# Side-chain swaps in a minibinder for ribonuclease VapC

The target is VapC, a bacterial ribonuclease.

Target sequence: MTVVLDASMAISWLFEDERTEAAHNVLLRIVAEGAVVPSLWRLEVANVLRNAVRRGRCDEAFVDQSLTRLERLGLAIDDETDIHAWGATHTLSREQGLTPYDAAYLELAVRKRWPLASCDNDLVAAARRRSVEVLSV

The site is mostly helical. It combines nonpolar target residues, including W13, L27, L28, V31 and L73, with polar and charged ones such as E21, H24, R69 and R72.

The binder has 72 residues and three helices, and starts as: MTEKERRRIMRKKYLKKLKKIFDRQMRILKGSSGEAISEPLNAVSFALQYIEDRFGDSPKAARRRAEMRRAR

Co-folded model of the target and the binder:
Amino acid sequence: MTVVLDASMAISWLFEDERTEAAHNVLLRIVAEGAVVPSLWRLEVANVLRNAVRRGRCDEAFVDQSLTRLERLGLAIDDETDIHAWGATHTLSREQGLTPYDAAYLELAVRKRWPLASCDNDLVAAARRRSVEVLSV
Amino acid sequence: MTEKERRRIMRKKYLKKLKKIFDRQMRILKGSSGEAISEPLNAVSFALQYIEDRFGDSPKAARRRAEMRRAR
């Protein structure tokens, strides 16, 4: 079954140490079964890495290398993210107390009836309230 | 047990899992076009590098782990 991949999980692959066994297993499942992301995902990942450089968490070489590696993962991009942004995504954002960016992942998982992989506690809790299967840390 | 010993155990564990996935993917892709083969191979390659970065013994893996600790 295809997995909806939250940016937080992908970021955990870049920065988290080996104590994130759940993150390792999510990666292996995605390699086996495939993953899908909202169309905003690439920008969200780039933004997180930009902020990491500003905070001194990593350097530009790390960012470039990370983006090149993530691109090779071959994630499918959802082509309906934009058309739901002011509808179901907005409603989920309000009802669950999520940012619209986080709600886009939940909306995709709900619409497709696919599991969600995430390290974000608020998104995980919201997904469970909506009976979405969660792959988390 | 030492950190090095633990990493070797974990590397072996995850490489075994990845090999099972790779073998299954190759059976599924038999007869597929070259473009269809490249996406699964790229994903396996990502996972191989990921496992090596976290659990490998090479100088590159050690540098990568140091980077991840610094970025903590």
């Amino acid at each position: 079954m295809t997995v909806v991949l939250d940016a937080s999980m992908a970021i955990s692959w870049l920065f988290e140490d080996e104590r994130t066994e759940a993150a390792h297993n999510v990666l292996l499942r995605i390699v086996a079964e495939g993953a899908v992301v909202p169309s905003l995902w690439r920008l969200e990942v780039a933004n997180v890495l930009r902020n990491a450089v500003r905070r001194g968490r990593c350097d530009e070489a790390f960012v470039d290398q990370s983006l090149t590696r993530l691109e090779r993962l071959g994630l499918a991009i959802d082509d309906e993210t934009d058309i739901h942004a002011w509808g179901a995504t907005h409603t989920l954002s309000r009802e669950q107390g999520l940012t619209p960016y986080d709600a886009a992942y939940l909306e995709l998982a709900v619409r497709k009836r696919w599991p969600l992989a995430s390290c974000d506690n608020d998104l995980v809790a919201a997904a469970r309230r909506r009976s979405v299967e969660v792959l988390s840390v | 047990m030492t950190e090095k010993e633990r990493r070797r155990i974990m590397r072996k564990k995850y490489l075994k899992k990845l090999k099972k996935i790779f073998d299954r993917q190759m059976r599924i892709l038999k007869g597929s076009s070259g473009e269809a083969i490249s996406e699964p191979l790229n994903a396996v390659s990502f996972a191989l590098q990921y496992i090596e970065d976290r659990f490998g013994d090479s100088p590159k893996a050690a540098r990568r782990r140091a980077e991840m600790r610094r970025a903590r």

Each design is made from the best one so far, called the parent, and compared with it. All structures and binding effects here are inferred by computation, not measured.

## L to F at position 18

Q: What happens when this helix 1 leucine becomes aromatic?

A: The swap is predicted to be strongly deleterious. Both side chains rest against target L28, so the ring gains no partner and may fit the space less well. Binder R54 also loses two backbone partners on the target. The parent keeps leucine.

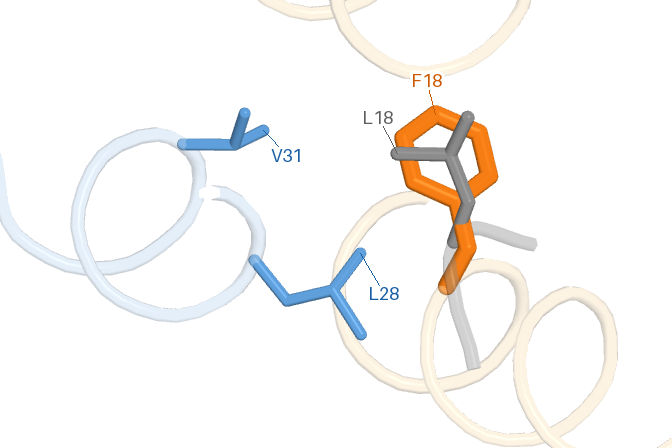
L to F at position 18, with the old side chain gray, the new one orange, and target L28 and V31 blue. Here and below, any dashes link polar atoms that lie close in one sampled model; a bond that most other predictions lack is treated as absent in the text.

## A to I at position 43

Q: How does a branched side chain fare here in helix 2?

A: It comes out behind in the prediction and is dropped. Isoleucine keeps alanine's contact with target V31 and adds L73, but binder K17 loses its hydrogen bond to target N25. The extra bulk may disturb how the helices sit.

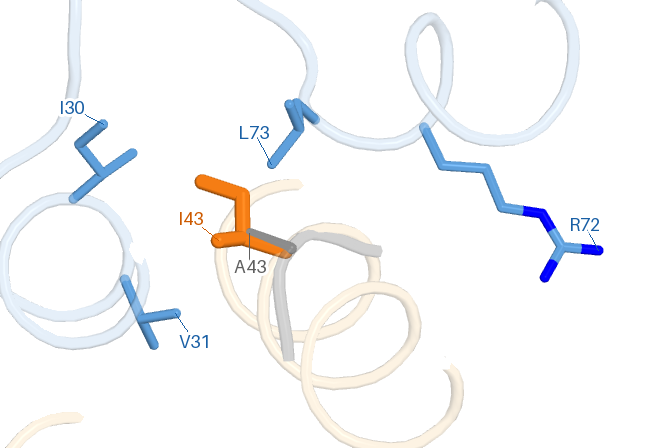
A to I at position 43, near target V31, R72 and L73.

## P to F at position 40, Q to E at 49, R to K at 64

Q: What do these swaps in helices 2 and 3 do together?

A: They are predicted to be beneficial, and this design becomes the parent. F40 reaches target V31, where proline had no lasting contact. Q49 lay against target R69, whereas E49 forms salt bridges with target R69 and R72. Position 64 trades contact with target F62 for a hydrogen bond to Q65. Nonpolar packing and charge pairing may both help, but their shares cannot be separated.

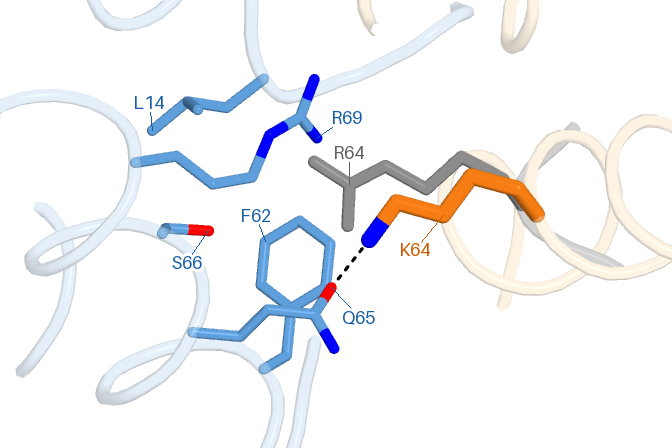
R to K at position 64, near target F62, Q65 and R69.

## A to L at position 47, E to S at 49, R to K at 65

Q: What follows from enlarging one side chain, shortening another and exchanging a basic residue?

A: The design is computed to be strongly unfavorable and is discarded. L47 presses against target L27, L28 and V31, a patch alanine only grazed, and the binder shifts. S49 gives up both salt bridges, while position 65 stays off the target. Crowding and lost charge pairing are both plausible causes.

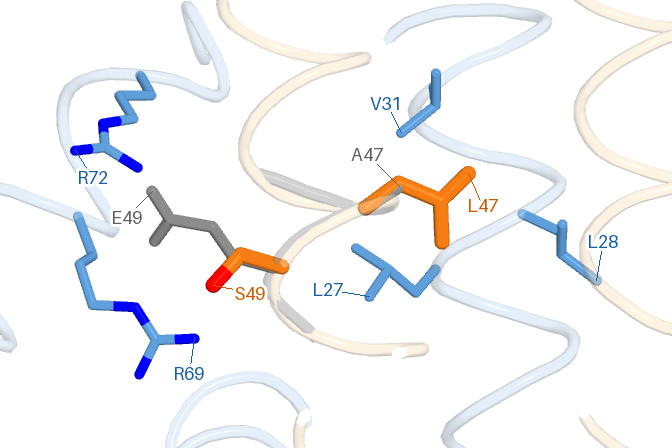
A to L at position 47 and E to S at 49, with target L27, L28, V31, R69 and R72.

## I to K at position 21, A to P at 47, M to E at 68

Q: How does the binder respond to two new charges and a proline?

A: It falls far behind in the prediction, so the parent stands. K21 largely loses isoleucine's packing with target L28, V31 and A32. P47 touches the nonpolar patch, but proline tends to disrupt helices. E68 leaves target F15 and pairs with R19, while sitting near the like-charged target E16. Any of these could contribute.

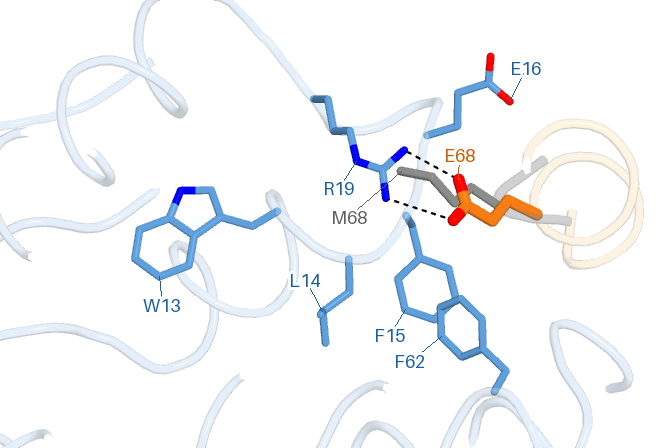
M to E at position 68, near target F15, E16 and R19.

## Y to H at position 14, R to Q at 69, R to E at 72

Q: What comes of a smaller ring in helix 1 and a less positive C-terminal end?

A: The combination is predicted to be strongly deleterious and is not kept. H14 retains tyrosine's contact with target H24 but misses L28. Binder Q69 loses arginine's salt bridge to target E16, and binder position 72 only brushes target R57 either way. The first two swaps seem the likelier causes.

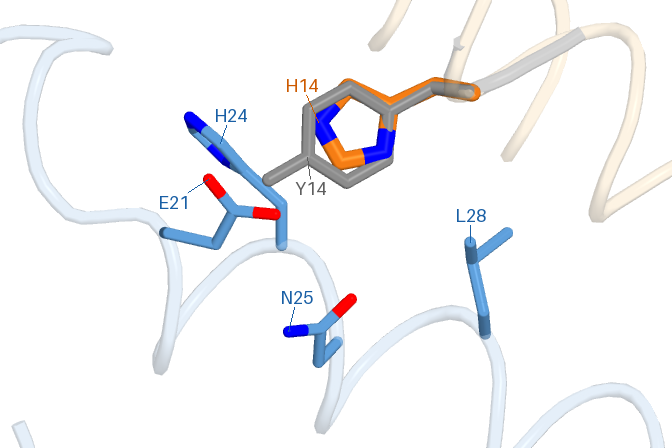
Y to H at position 14, near target E21, H24 and L28.

## N to Q at position 42, E to S at 49, K to L at 64

Q: What if an amide is lengthened and two charges are removed?

A: The result is computed to be unfavorable, leaving the parent in place. Q42 meets target R72 as asparagine did. S49 loses the salt bridges to target R69 and R72, L64 loses the hydrogen bond to target Q65, and the binder moves. These polar links may help position it.

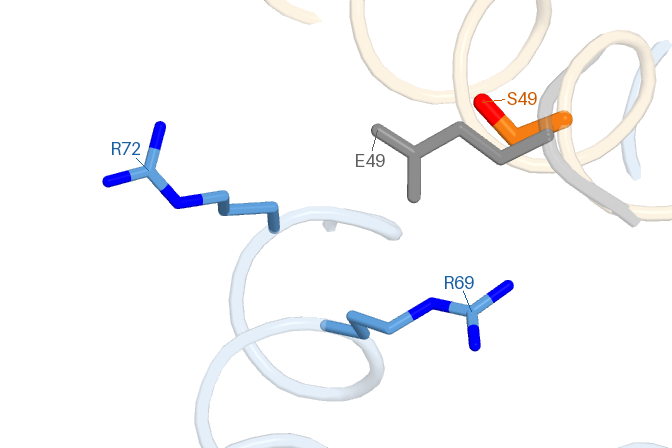
E to S at position 49, with target R69 and R72.

## S to A at position 45

Q: Does the hydroxyl on this helix 2 residue matter?

A: Removing it is predicted to be deleterious, so serine stays. S45 hydrogen-bonds to target R72, whereas alanine makes no lasting contact. That arginine also loses its links to binder A43 and E49, suggesting that serine supports a small polar network.

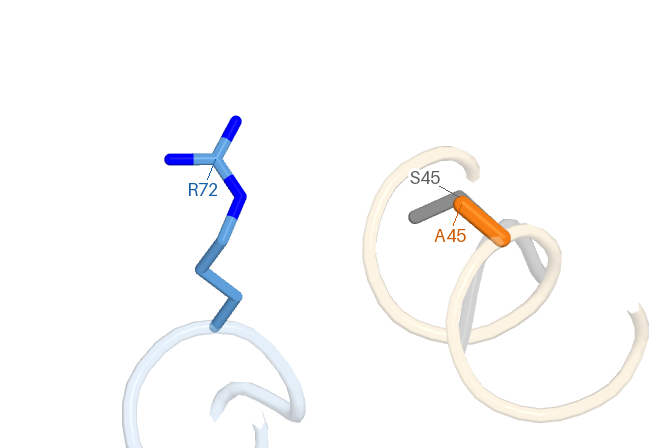
S to A at position 45, beside target R72.

## E to L at position 49, Y to F at 50, M to W at 68

Q: How does a more hydrophobic binding face perform?

A: It comes out far behind in the prediction and is set aside. L49 touches target R69 but cannot form salt bridges. F50 keeps tyrosine's packing partners but lacks the hydroxyl for a hydrogen bond to target H24. W68 retains target E16 and loses F15. The missing polar bonds may matter, though no swap is isolated.

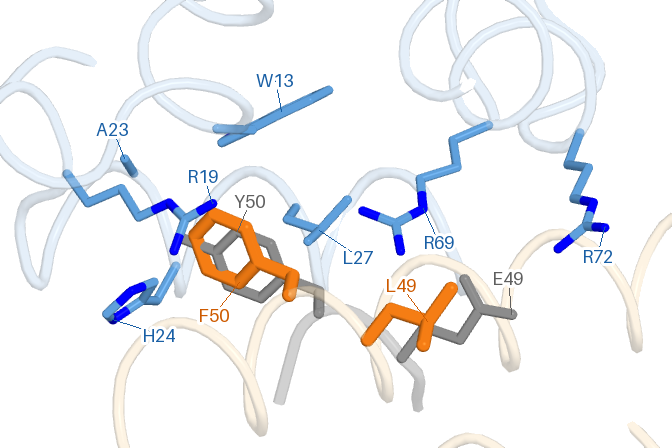
Y to F at position 50 and E to L at 49, with target W13, H24, L27, R69 and R72.

## Q to R at position 25

Q: What does a positive charge do at this point in helix 1?

A: The swap is predicted to be neutral, and glutamine is retained. Q25 lies against target A32 and hydrogen-bonds to its backbone, while arginine only skims that residue. The bond appears dispensable.

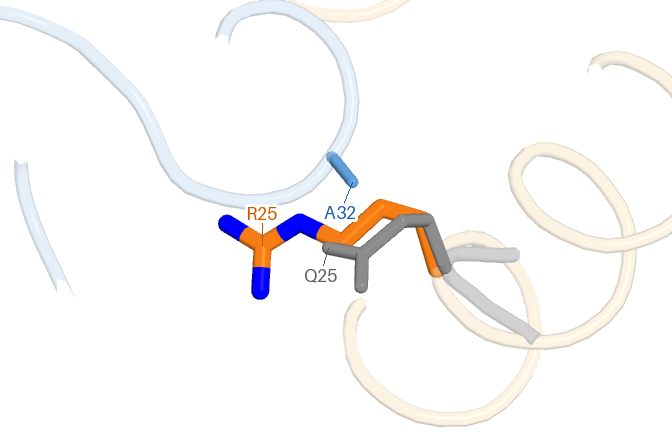
Q to R at position 25, beside target A32.

## F to L at position 40, F to N at 55, R to A at 70

Q: What is the effect of shrinking three large side chains?

A: It is computed to be strongly unfavorable, and none of the swaps is kept. L40 scarcely reaches target V31, and N55 loses phenylalanine's contact with target H24. Binder R70 had little contact to lose. The binder shifts, perhaps because one or both rings helped seat it.

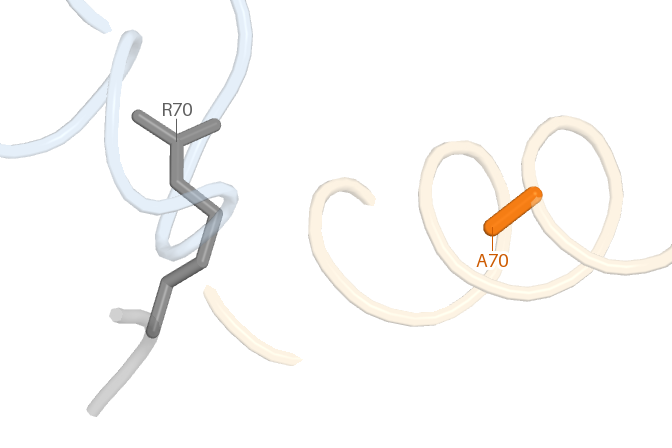
R to A at position 70, with the old binder laid onto the new pose and no target residue close enough to draw.

## R to L at position 54

Q: Can leucine stand in for this helix 2 arginine?

A: The two come out about level in the prediction, and the parent keeps arginine. R54 hydrogen-bonds to the backbone of target S12, W13 and F15, while leucine makes only glancing contacts. The contacts do not explain why the loss has so little effect.

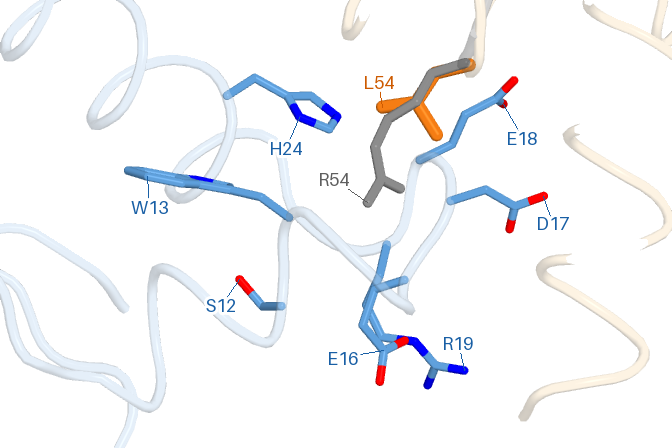
R to L at position 54, near target S12, W13, E16, D17 and H24.

## I to T at position 21

Q: How does a smaller, polar side chain behave here in helix 1?

A: Threonine is predicted to be strongly deleterious and is rejected. Isoleucine spans target L28, V31 and A32, but threonine reaches only A32. As with the earlier lysine, poor coverage of this nonpolar patch is a likely cost.

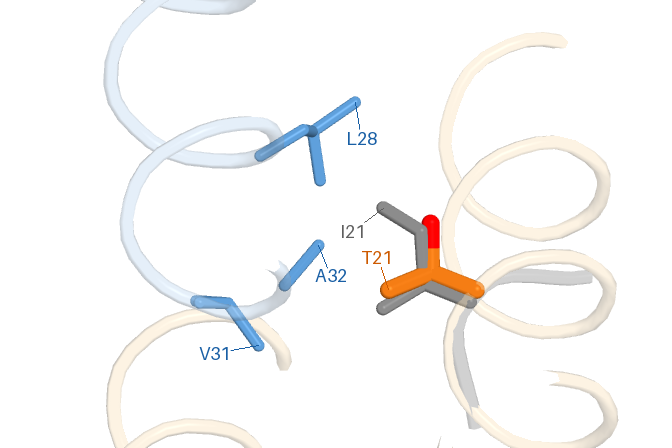
I to T at position 21, with target L28, V31 and A32.

## F to W at position 55

Q: What does a larger ring change here in helix 2?

A: It is computed to be neutral, so phenylalanine remains. Both rings lie against target H24, and tryptophan finds no further partner. Binder S45 and R54 lose some hydrogen bonds without an evident net cost.

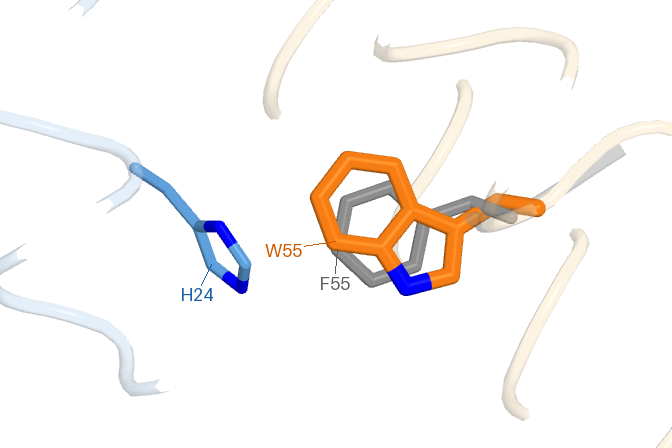
F to W at position 55, beside target H24.

## F to Y at position 46

Q: What happens when this helix 2 ring gains a hydroxyl?

A: The design comes out ahead in the prediction and becomes the parent. Y46 keeps contact with target L27, R69, L70 and L73 but loses W13, while binder M68 gains target L14. No hydrogen bond from the hydroxyl to the target appears, so the contacts leave the gain largely unexplained.

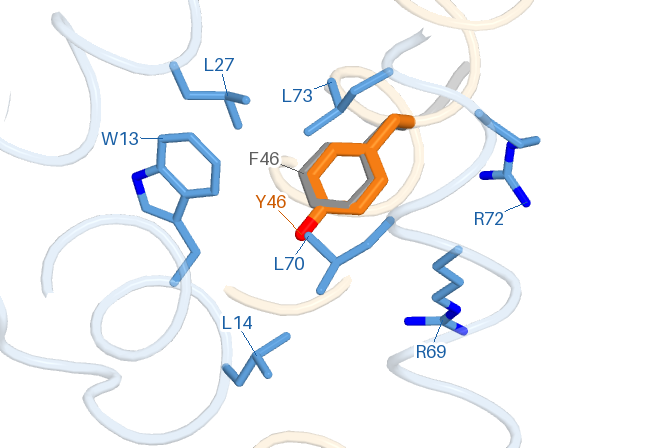
F to Y at position 46, among target W13, L27, R69, L70 and L73.

## M to Q at position 10

Q: How does an amide compare with methionine here in helix 1?

A: The swap is predicted to be neutral and is not carried forward. Methionine only grazes target E21, and glutamine has no lasting contact, consistent with a peripheral position.

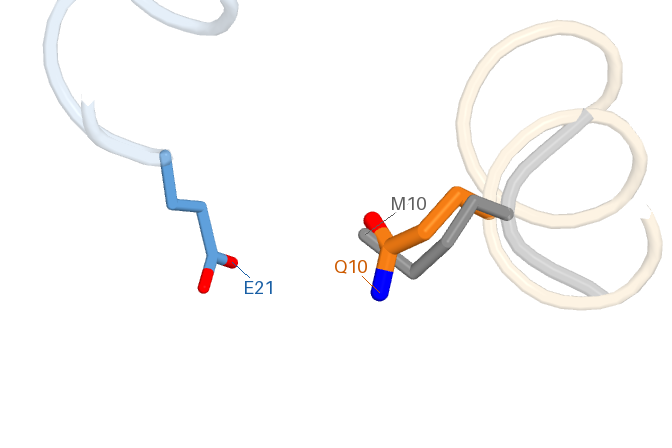
M to Q at position 10, near target E21.

## The final design and what this target wants

The best design carries P to F at position 40, F to Y at 46, Q to E at 49 and R to K at 64. It comes out far ahead of the start in the prediction, with a confidently modelled interface.

Final sequence: MTEKERRRIMRKKYLKKLKKIFDRQMRILKGSSGEAISEFLNAVSYALEYIEDRFGDSPKAARKRAEMRRAR

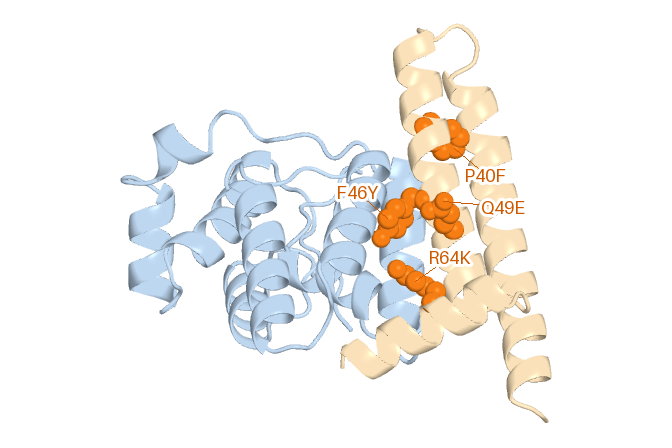
The whole final complex, with the target pale blue, the binder pale orange and side chains that differ from the start as orange spheres.

The predictions favor nonpolar cover over target L27, L28, V31 and A32. In helix 1, leucine is preferred to phenylalanine at position 18, and isoleucine to threonine at 21. In helix 2, tyrosine is preferred to phenylalanine at 46. Binder Y14, F40 and Y50 add aromatic contacts, although their support comes only from combined swaps. Position 55 accepts either phenylalanine or tryptophan against target H24.

Around target R69 and R72, the predictions favor polar partners: a hydroxyl at binder position 45 and probably an acid at 49. Positions 10, 25 and 54 tolerate the swaps tried.

The predictions argue against extra bulk at binder positions 18 and 43 and polar residues at 21. Less directly, they also argue against leucine or proline at 47 and against removing the negative charge at 49.